The target is the bacterial ATP-dependent Clp protease adapter protein ClpS.

Target sequence: MPKGKPRAKPEGDVEVVTEKGTRTEKPRLWRVILHNDDYTTMEFVIEVLTSVFNKTAAEATDLMWQVHRRGACVAGVYTHEVAETKIGRVEAMAREAEFPFLATMERDE

Starting minibinder sequence: MEELIEALRRAAYEEGDAASVRRVLRRFAEDPSLPPELRDILRRVAERLEGPLIGSALINYVRAMAGEPIPEGVRRNAERRLRELLQ

The two are predicted to dock like this:
Amino acid sequence: MPKGKPRAKPEGDVEVVTEKGTRTEKPRLWRVILHNDDYTTMEFVIEVLTSVFNKTAAEATDLMWQVHRRGACVAGVYTHEVAETKIGRVEAMAREAEFPFLATMERDE
Amino acid sequence: MEELIEALRRAAYEEGDAASVRRVLRRFAEDPSLPPELRDILRRVAERLEGPLIGSALINYVRAMAGEPIPEGVRRNAERRLRELLQ
């Protein structure tokens, strides 16, 4: 159901590594997106956000409302490998709980 | 059963508080057009709920009782969550 826009901020395991000298190198970042569906329960979405994305209960509740109201939320921003790992965790949890819950990733540009 | 589903959706997702959900549950627990077993469940949930979040599992349960085609795993989850609450 479309509603107002709750605010949420992505979090992630972003590490910027610099060496002594003039060059720096940063990895490309990816946002992990959690999508609404007709069957996945509010409790499950909160469990995913707290256990996989390390949100506090309050943050997870806010993001859960975003998923419901906007159709999706950004659960966090990570390097490609970390984002893939987190999506795999969500997929495993959804499969075990038998929910059609979908997580995707896209470049954070 | 459509009225119950819509009322639960508004209470759990739009109002977002236990009092709203409980009010809906108590209202429909007295609706003679609903199956007696469902009315008993609504009454018992209203006594035990602690927040609005059970509302999404309850909606899935009511959908299943109404004969809507829902994924089997979703139905089992709803039944399990209600059983856990009502034990």

All structures and effects on binding described here are computed predictions, and none was measured.

## Mutant 1

What follows when the starting binder takes Y to L at position 13 and R to S at position 76?

Prediction: The mutant is expected to be a weaker binder. In helix 1, Y13 rests against the target's M42, W65 and H68, whereas the smaller leucine keeps only M42. In helix 5, serine gives up the salt bridge from R76 to target E98. Either loss, or both, could be responsible.

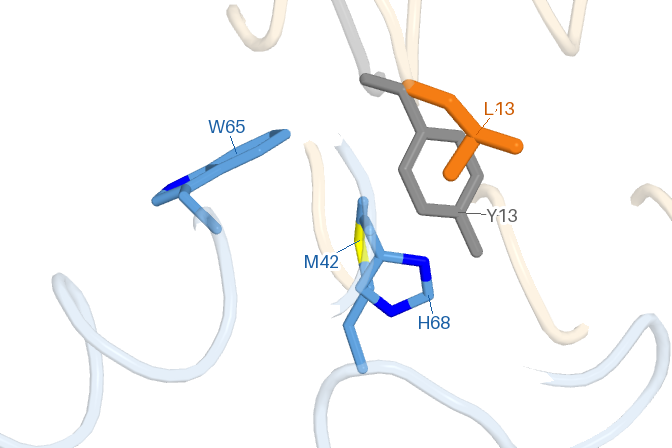
Y to L at position 13 is shown by target M42, W65 and H68, with the old side chain gray, the new one orange and target residues blue. Only one of the repeated predictions is pictured each time, with dashes for its possible hydrogen bonds; a bond that most other predictions lack is treated as absent in the text.

## Mutant 2

How does the binder fare with I to H at position 54 and N to S at position 77?

Prediction: It is predicted to bind far worse. In the parent sequence, I54 in helix 4 only grazes target E43, while N77 in helix 5 lies against target F99. The mutant cannot be placed reliably on ClpS, so its contacts are unknown, and neither mutation can be singled out.

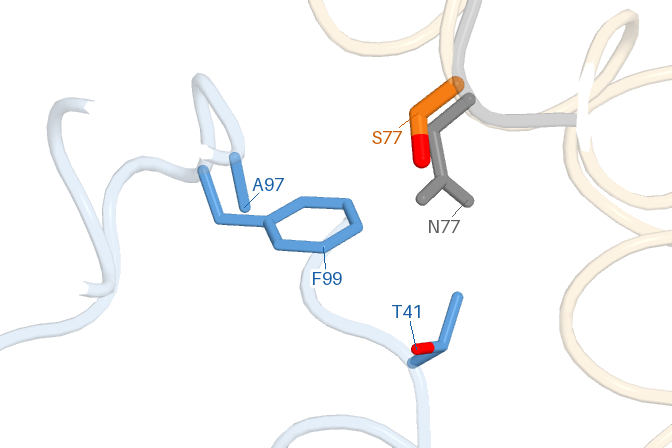
N to S at position 77 is shown with target T41, A97 and F99.

## Mutant 3

What is the effect of I to K at position 70, in a binder loop?

Prediction: A weaker binder is expected. Both isoleucine and lysine lie against target Y39, so the contacts alone do not explain the result. A branched hydrocarbon may suit the aromatic ring better than a flexible chain ending in a charge.

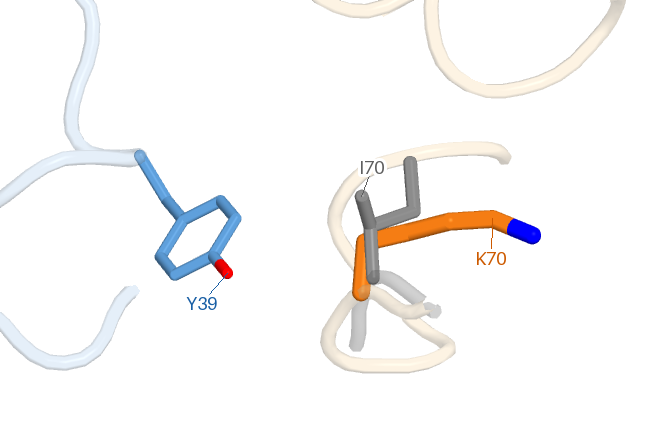
I to K at position 70 appears beside target Y39.

## Mutant 4

Does N to R at position 60, in the binder's helix 4, help or hurt?

Prediction: This mutant is predicted to bind much worse. N60 forms a hydrogen bond with the backbone of target Y39, and with arginine no dependable binding arrangement emerges. A bond to the backbone demands a particular distance and angle, which the short amide probably meets more easily than a long, charged side chain.

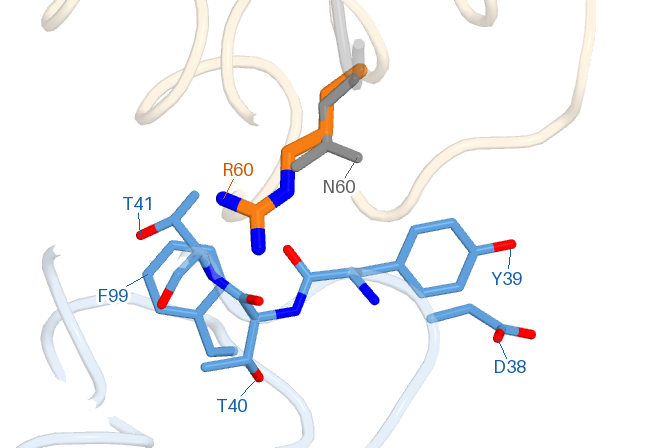
N to R at position 60 is overlaid on the parent's pose, among target D38, Y39, T40, T41 and F99.

## Mutant 5

What comes of pairing E to K at position 14 with L to R at position 53?

Prediction: The pair is expected to give a far weaker binder. E14 in helix 1 has no lasting contact with ClpS, but L53 in helix 4 nestles against target M42, E43 and I46. The mutant's placement is uncertain. Bringing a charge to that largely nonpolar patch is a plausible cause, though the charge reversal at position 14 may also matter.

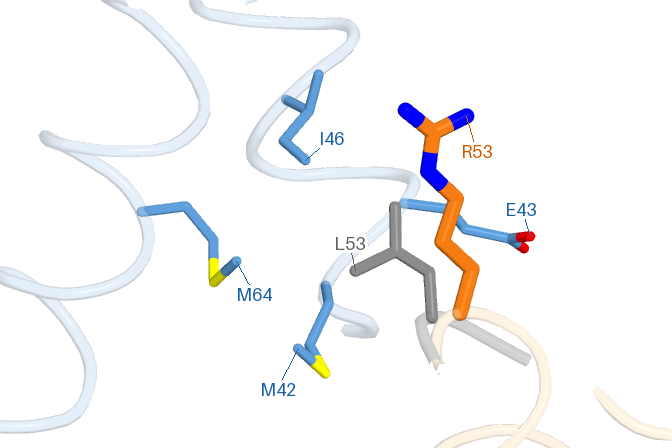
L to R at position 53 is superimposed on the parent's pose, near target M42, E43, I46 and M64.

## Mutant 6

How does S to N at position 56, in helix 4, affect the binder?

Prediction: Binding is predicted to be much worse. S56 fits against target T41 and M42 and hydrogen-bonds to the M42 backbone, while the asparagine mutant yields no trustworthy complex. Asparagine can also form hydrogen bonds, so the likely difficulty is its extra size where the helix passes close to the target.

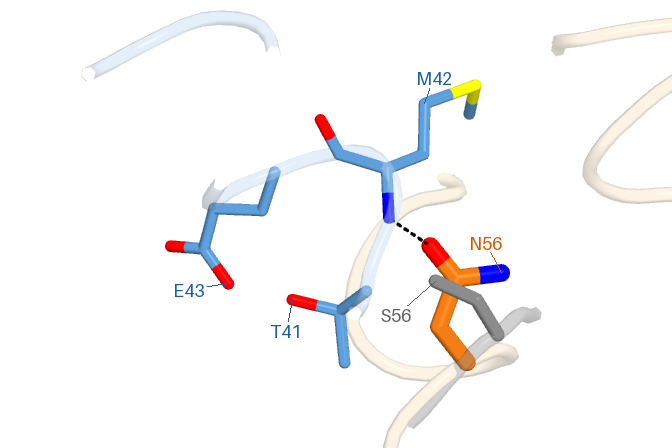
S to N at position 56 is drawn with target T41, M42 and E43.

## Mutant 7

What does R to M at position 63, also in helix 4, do?

Prediction: The mutant is predicted to bind worse. R63 donates a hydrogen bond to the backbone of target D38. Methionine cannot do so and leans on target Y39 instead, a nonpolar contact that apparently does not repay the lost bond.

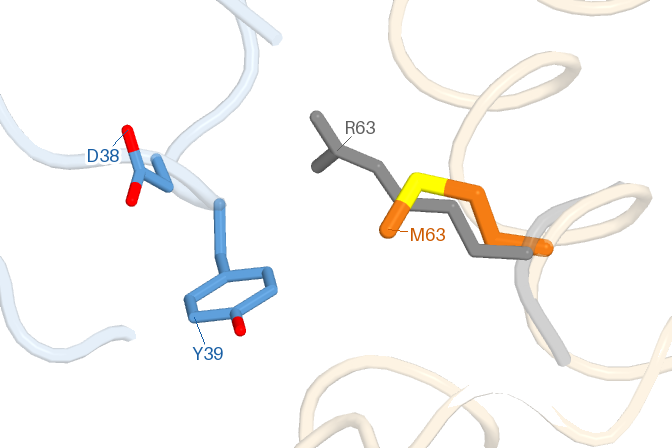
R to M at position 63 appears next to target D38 and Y39.

## Mutant 8

How does R to W at position 9, in helix 1, compare with the parent sequence?

Prediction: It is expected to be a weaker binder. R9 has no persistent partner on ClpS, whereas tryptophan reaches target H68, and binder N77 gains a hydrogen bond to the backbone of target A97. These gains do not account for the outcome, a reminder that an added contact need not improve a design.

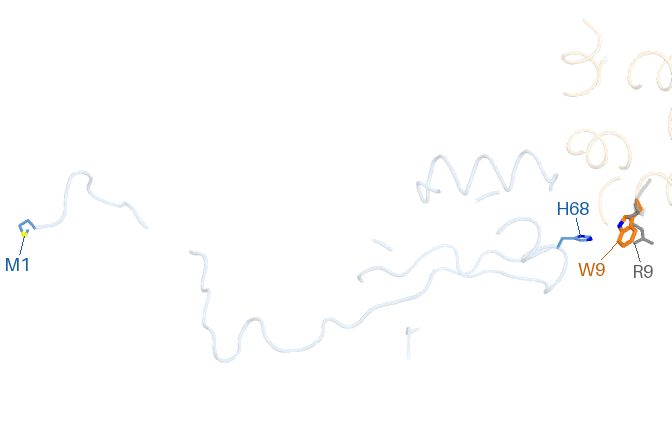
R to W at position 9 is shown with target M1 and H68.

## Mutant 9

What happens with I to V at position 54 and R to K at position 63, both in helix 4?

Prediction: Worse binding is predicted. Valine skims target E43 just as isoleucine does. Lysine keeps the positive charge but only brushes target D38, without arginine's hydrogen bond to the backbone. Together with mutant 7, this suggests that arginine's reach and guanidinium group matter, although a cost from valine is not excluded.

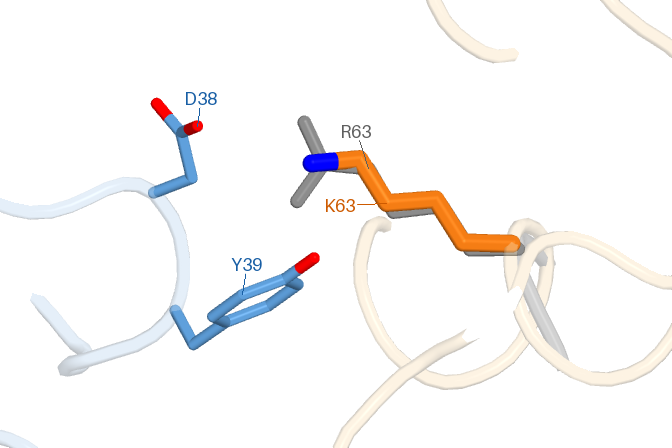
R to K at position 63 is drawn beside target D38 and Y39.

## Mutant 10

What is expected of G to K at position 73, in the binder's helix 5?

Prediction: This is expected to be a much weaker binder. G73 makes only glancing contact with target A97 and E98, and the lysine mutant has no well-defined position on ClpS. Although the nearby glutamate could attract a positive charge, there may be too little room for a long side chain.

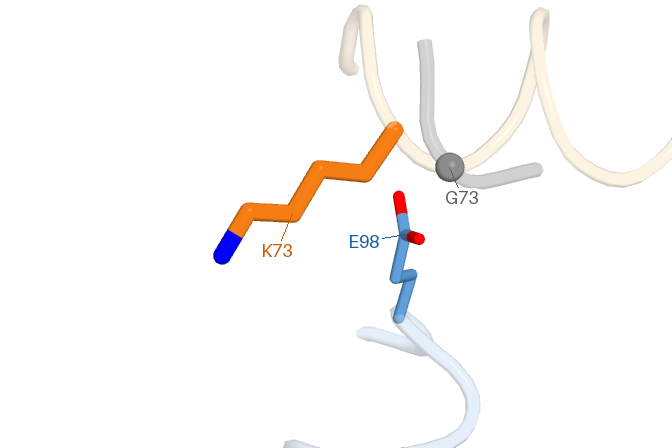
G to K at position 73 is shown near target E98.

## Mutant 11

How does the binder respond to I to T at position 70?

Prediction: It is predicted to bind worse. The loop's I70 sits against target Y39, while the smaller, more polar threonine holds no consistent contact. Read with the lysine of mutant 3, this points to a preference for a hydrophobic side chain beside the ring.

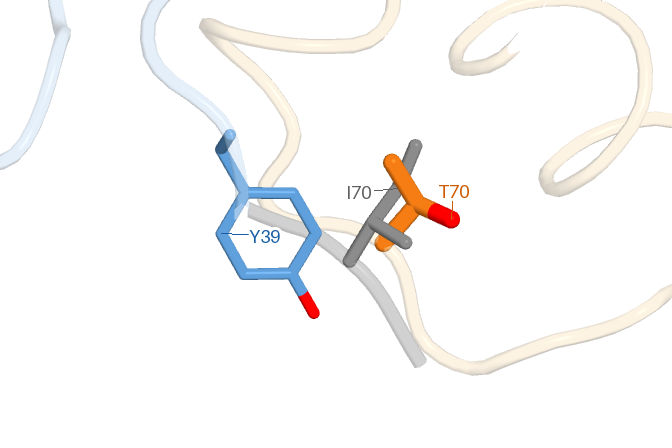
I to T at position 70 appears with target Y39.

## Mutant 12

What results from N to H at position 60 together with R to S at position 76?

Prediction: The combination is predicted to bind far worse. In the parent sequence, N60 bonds to the backbone of target Y39 and R76 pairs with target E98. The mutant complex is too uncertain to read. Mutant 1 also carries S76 and suffers less, while mutant 4 shows how sensitive position 60 is, so histidine is the likelier main cause, though it is not tested alone.

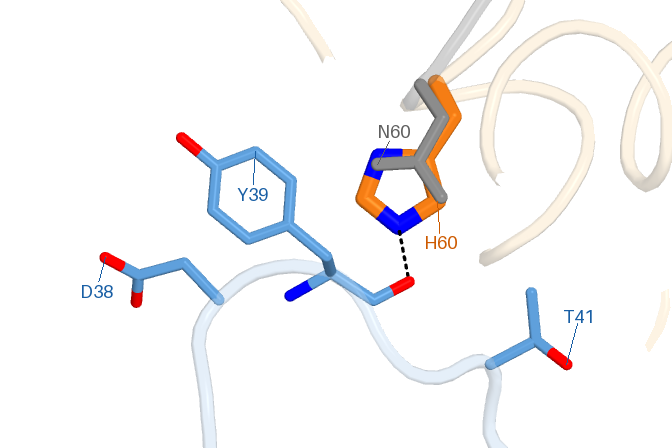
N to H at position 60 is shown among target D38, Y39 and T41.

## Mutant 13

What is the effect of A to V at position 12, in the binder's helix 1?

Prediction: The mutant is expected to be a stronger binder. Alanine only just reaches target M42 and W65, whereas valine settles against M42. Its extra methyl groups probably fill space beside the methionine, outweighing the contact that binder L53 loses with target E43. This mutant becomes the parent sequence.

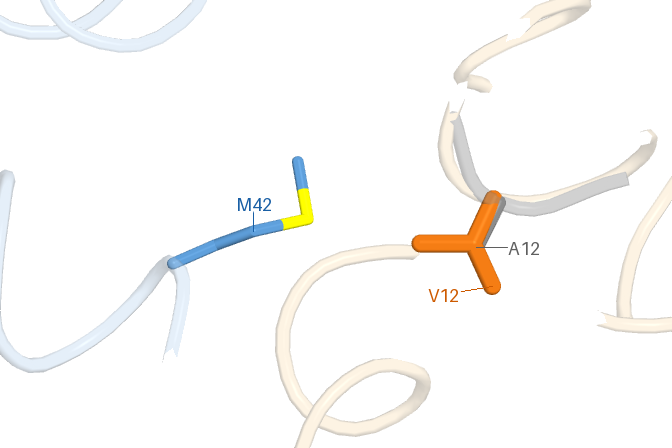
A to V at position 12 is drawn beside target M42.

## Mutant 14

With V12 in place, what follows from P to V at position 69 and P to I at position 71?

Prediction: A far weaker binder is expected. In this binder loop, P69 lightly brushes target Y39 and P71 rests against it. Without them, no reliable placement is found. Proline restricts the backbone, so the pair may hold the loop in shape around Y39, but their separate roles are unresolved.

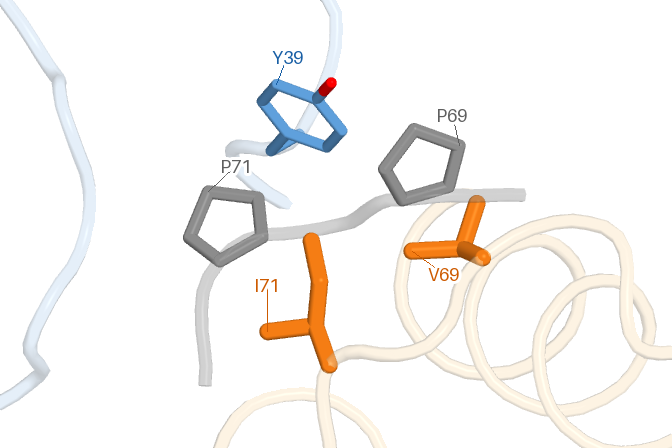
P to V at position 69 and P to I at position 71 are overlaid on the parent's pose beside target Y39.

## Mutant 15

How does the binder fare with P to F at position 52 and M to A at position 65, both in helix 4?

Prediction: It is predicted to bind better. P52 makes no sustained contact, but phenylalanine lies against target M42 and W65, whose sulfur and indole ring are natural partners for an aromatic group. Position 65 of the binder does not engage ClpS before or after. Elsewhere, binder N77 gains a hydrogen bond to the backbone of target A97, and binder V74 loses contact with target F99. F52 is the plausible source of the gain, though neither mutation is tested alone. Both are carried into the parent sequence.

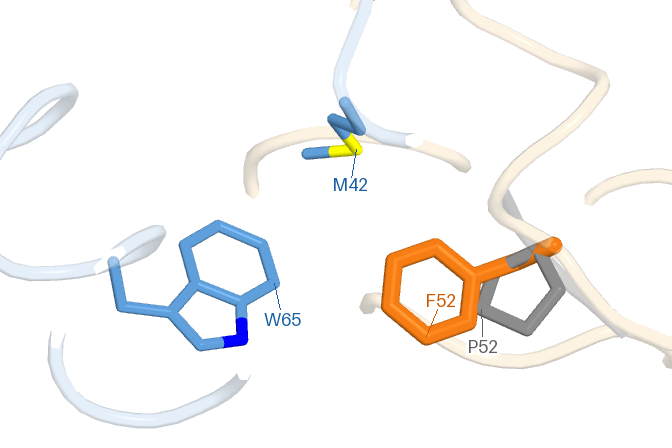
P to F at position 52 is shown with target M42 and W65.

## Mutant 16

What do L to Y at position 53 and I to V at position 54 do together in helix 4?

Prediction: The mutant is predicted to bind about as well as the parent sequence. L53 now leans only on target M42; tyrosine keeps that contact, extends to target I46 and M64, and hydrogen-bonds to target T61. Binder position 54 still just grazes target E43. The contacts do not explain why the wider footprint brings no clear gain, and the parent sequence is kept.

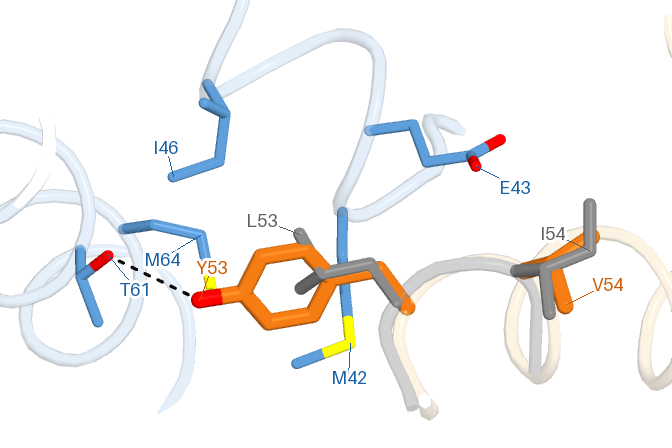
L to Y at position 53 and I to V at position 54 appear with target M42, E43, I46, T61 and M64.

## What ClpS asks of a binder

The best design overall is mutant 15, which is predicted to bind far better than the starting sequence and has a confidently modelled interface. It carries A to V at position 12, P to F at position 52 and M to A at position 65.

Final sequence: MEELIEALRRAVYEEGDAASVRRVLRRFAEDPSLPPELRDILRRVAERLEGFLIGSALINYVRAAAGEPIPEGVRRNAERRLRELLQ

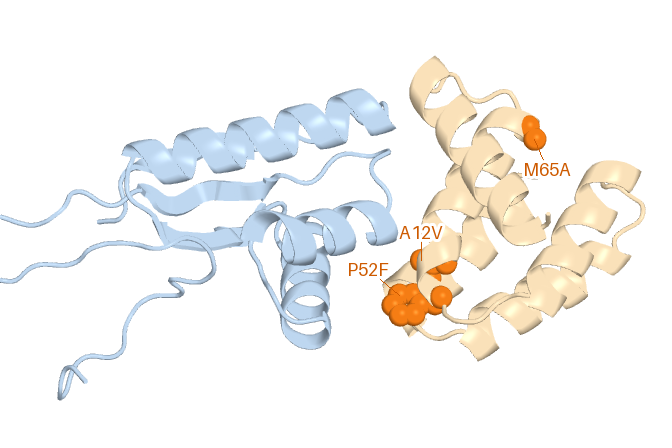
The whole final complex is shown with the target pale blue, the binder pale orange and the side chains that differ from the start as orange spheres.

The predictions favor a hydrophobic enclosure around target M42, built from binder V12, Y13, F52 and L53, with the rings of F52 and Y13 extending to target W65 and H68 respectively. Tyrosine appears tolerable at position 53.

Along helix 4, they favor polar side chains sized to meet the target's backbone: a small serine at 56 for M42, asparagine at 60 for Y39 and arginine at 63 for D38. Target Y39 is also covered by the binder's nonpolar I70, P71 and V74. In helix 5, binder N77 meets target A97 and F99, while R76 and R80 form salt bridges with target E98 and R81 with target E43, although no mutant isolates their value.

The predictions argue against larger side chains at binder positions 56, 60 and 73, polar or charged residues at 70, and replacing the arginine at 63. Less certainly, because the mutations come in pairs, they disfavor arginine at 53, a smaller residue at 13 and removal of the loop prolines. Overall, they favor keeping the hydrogen bonds to the target's backbone intact while adding nonpolar contact around its M42 and W65.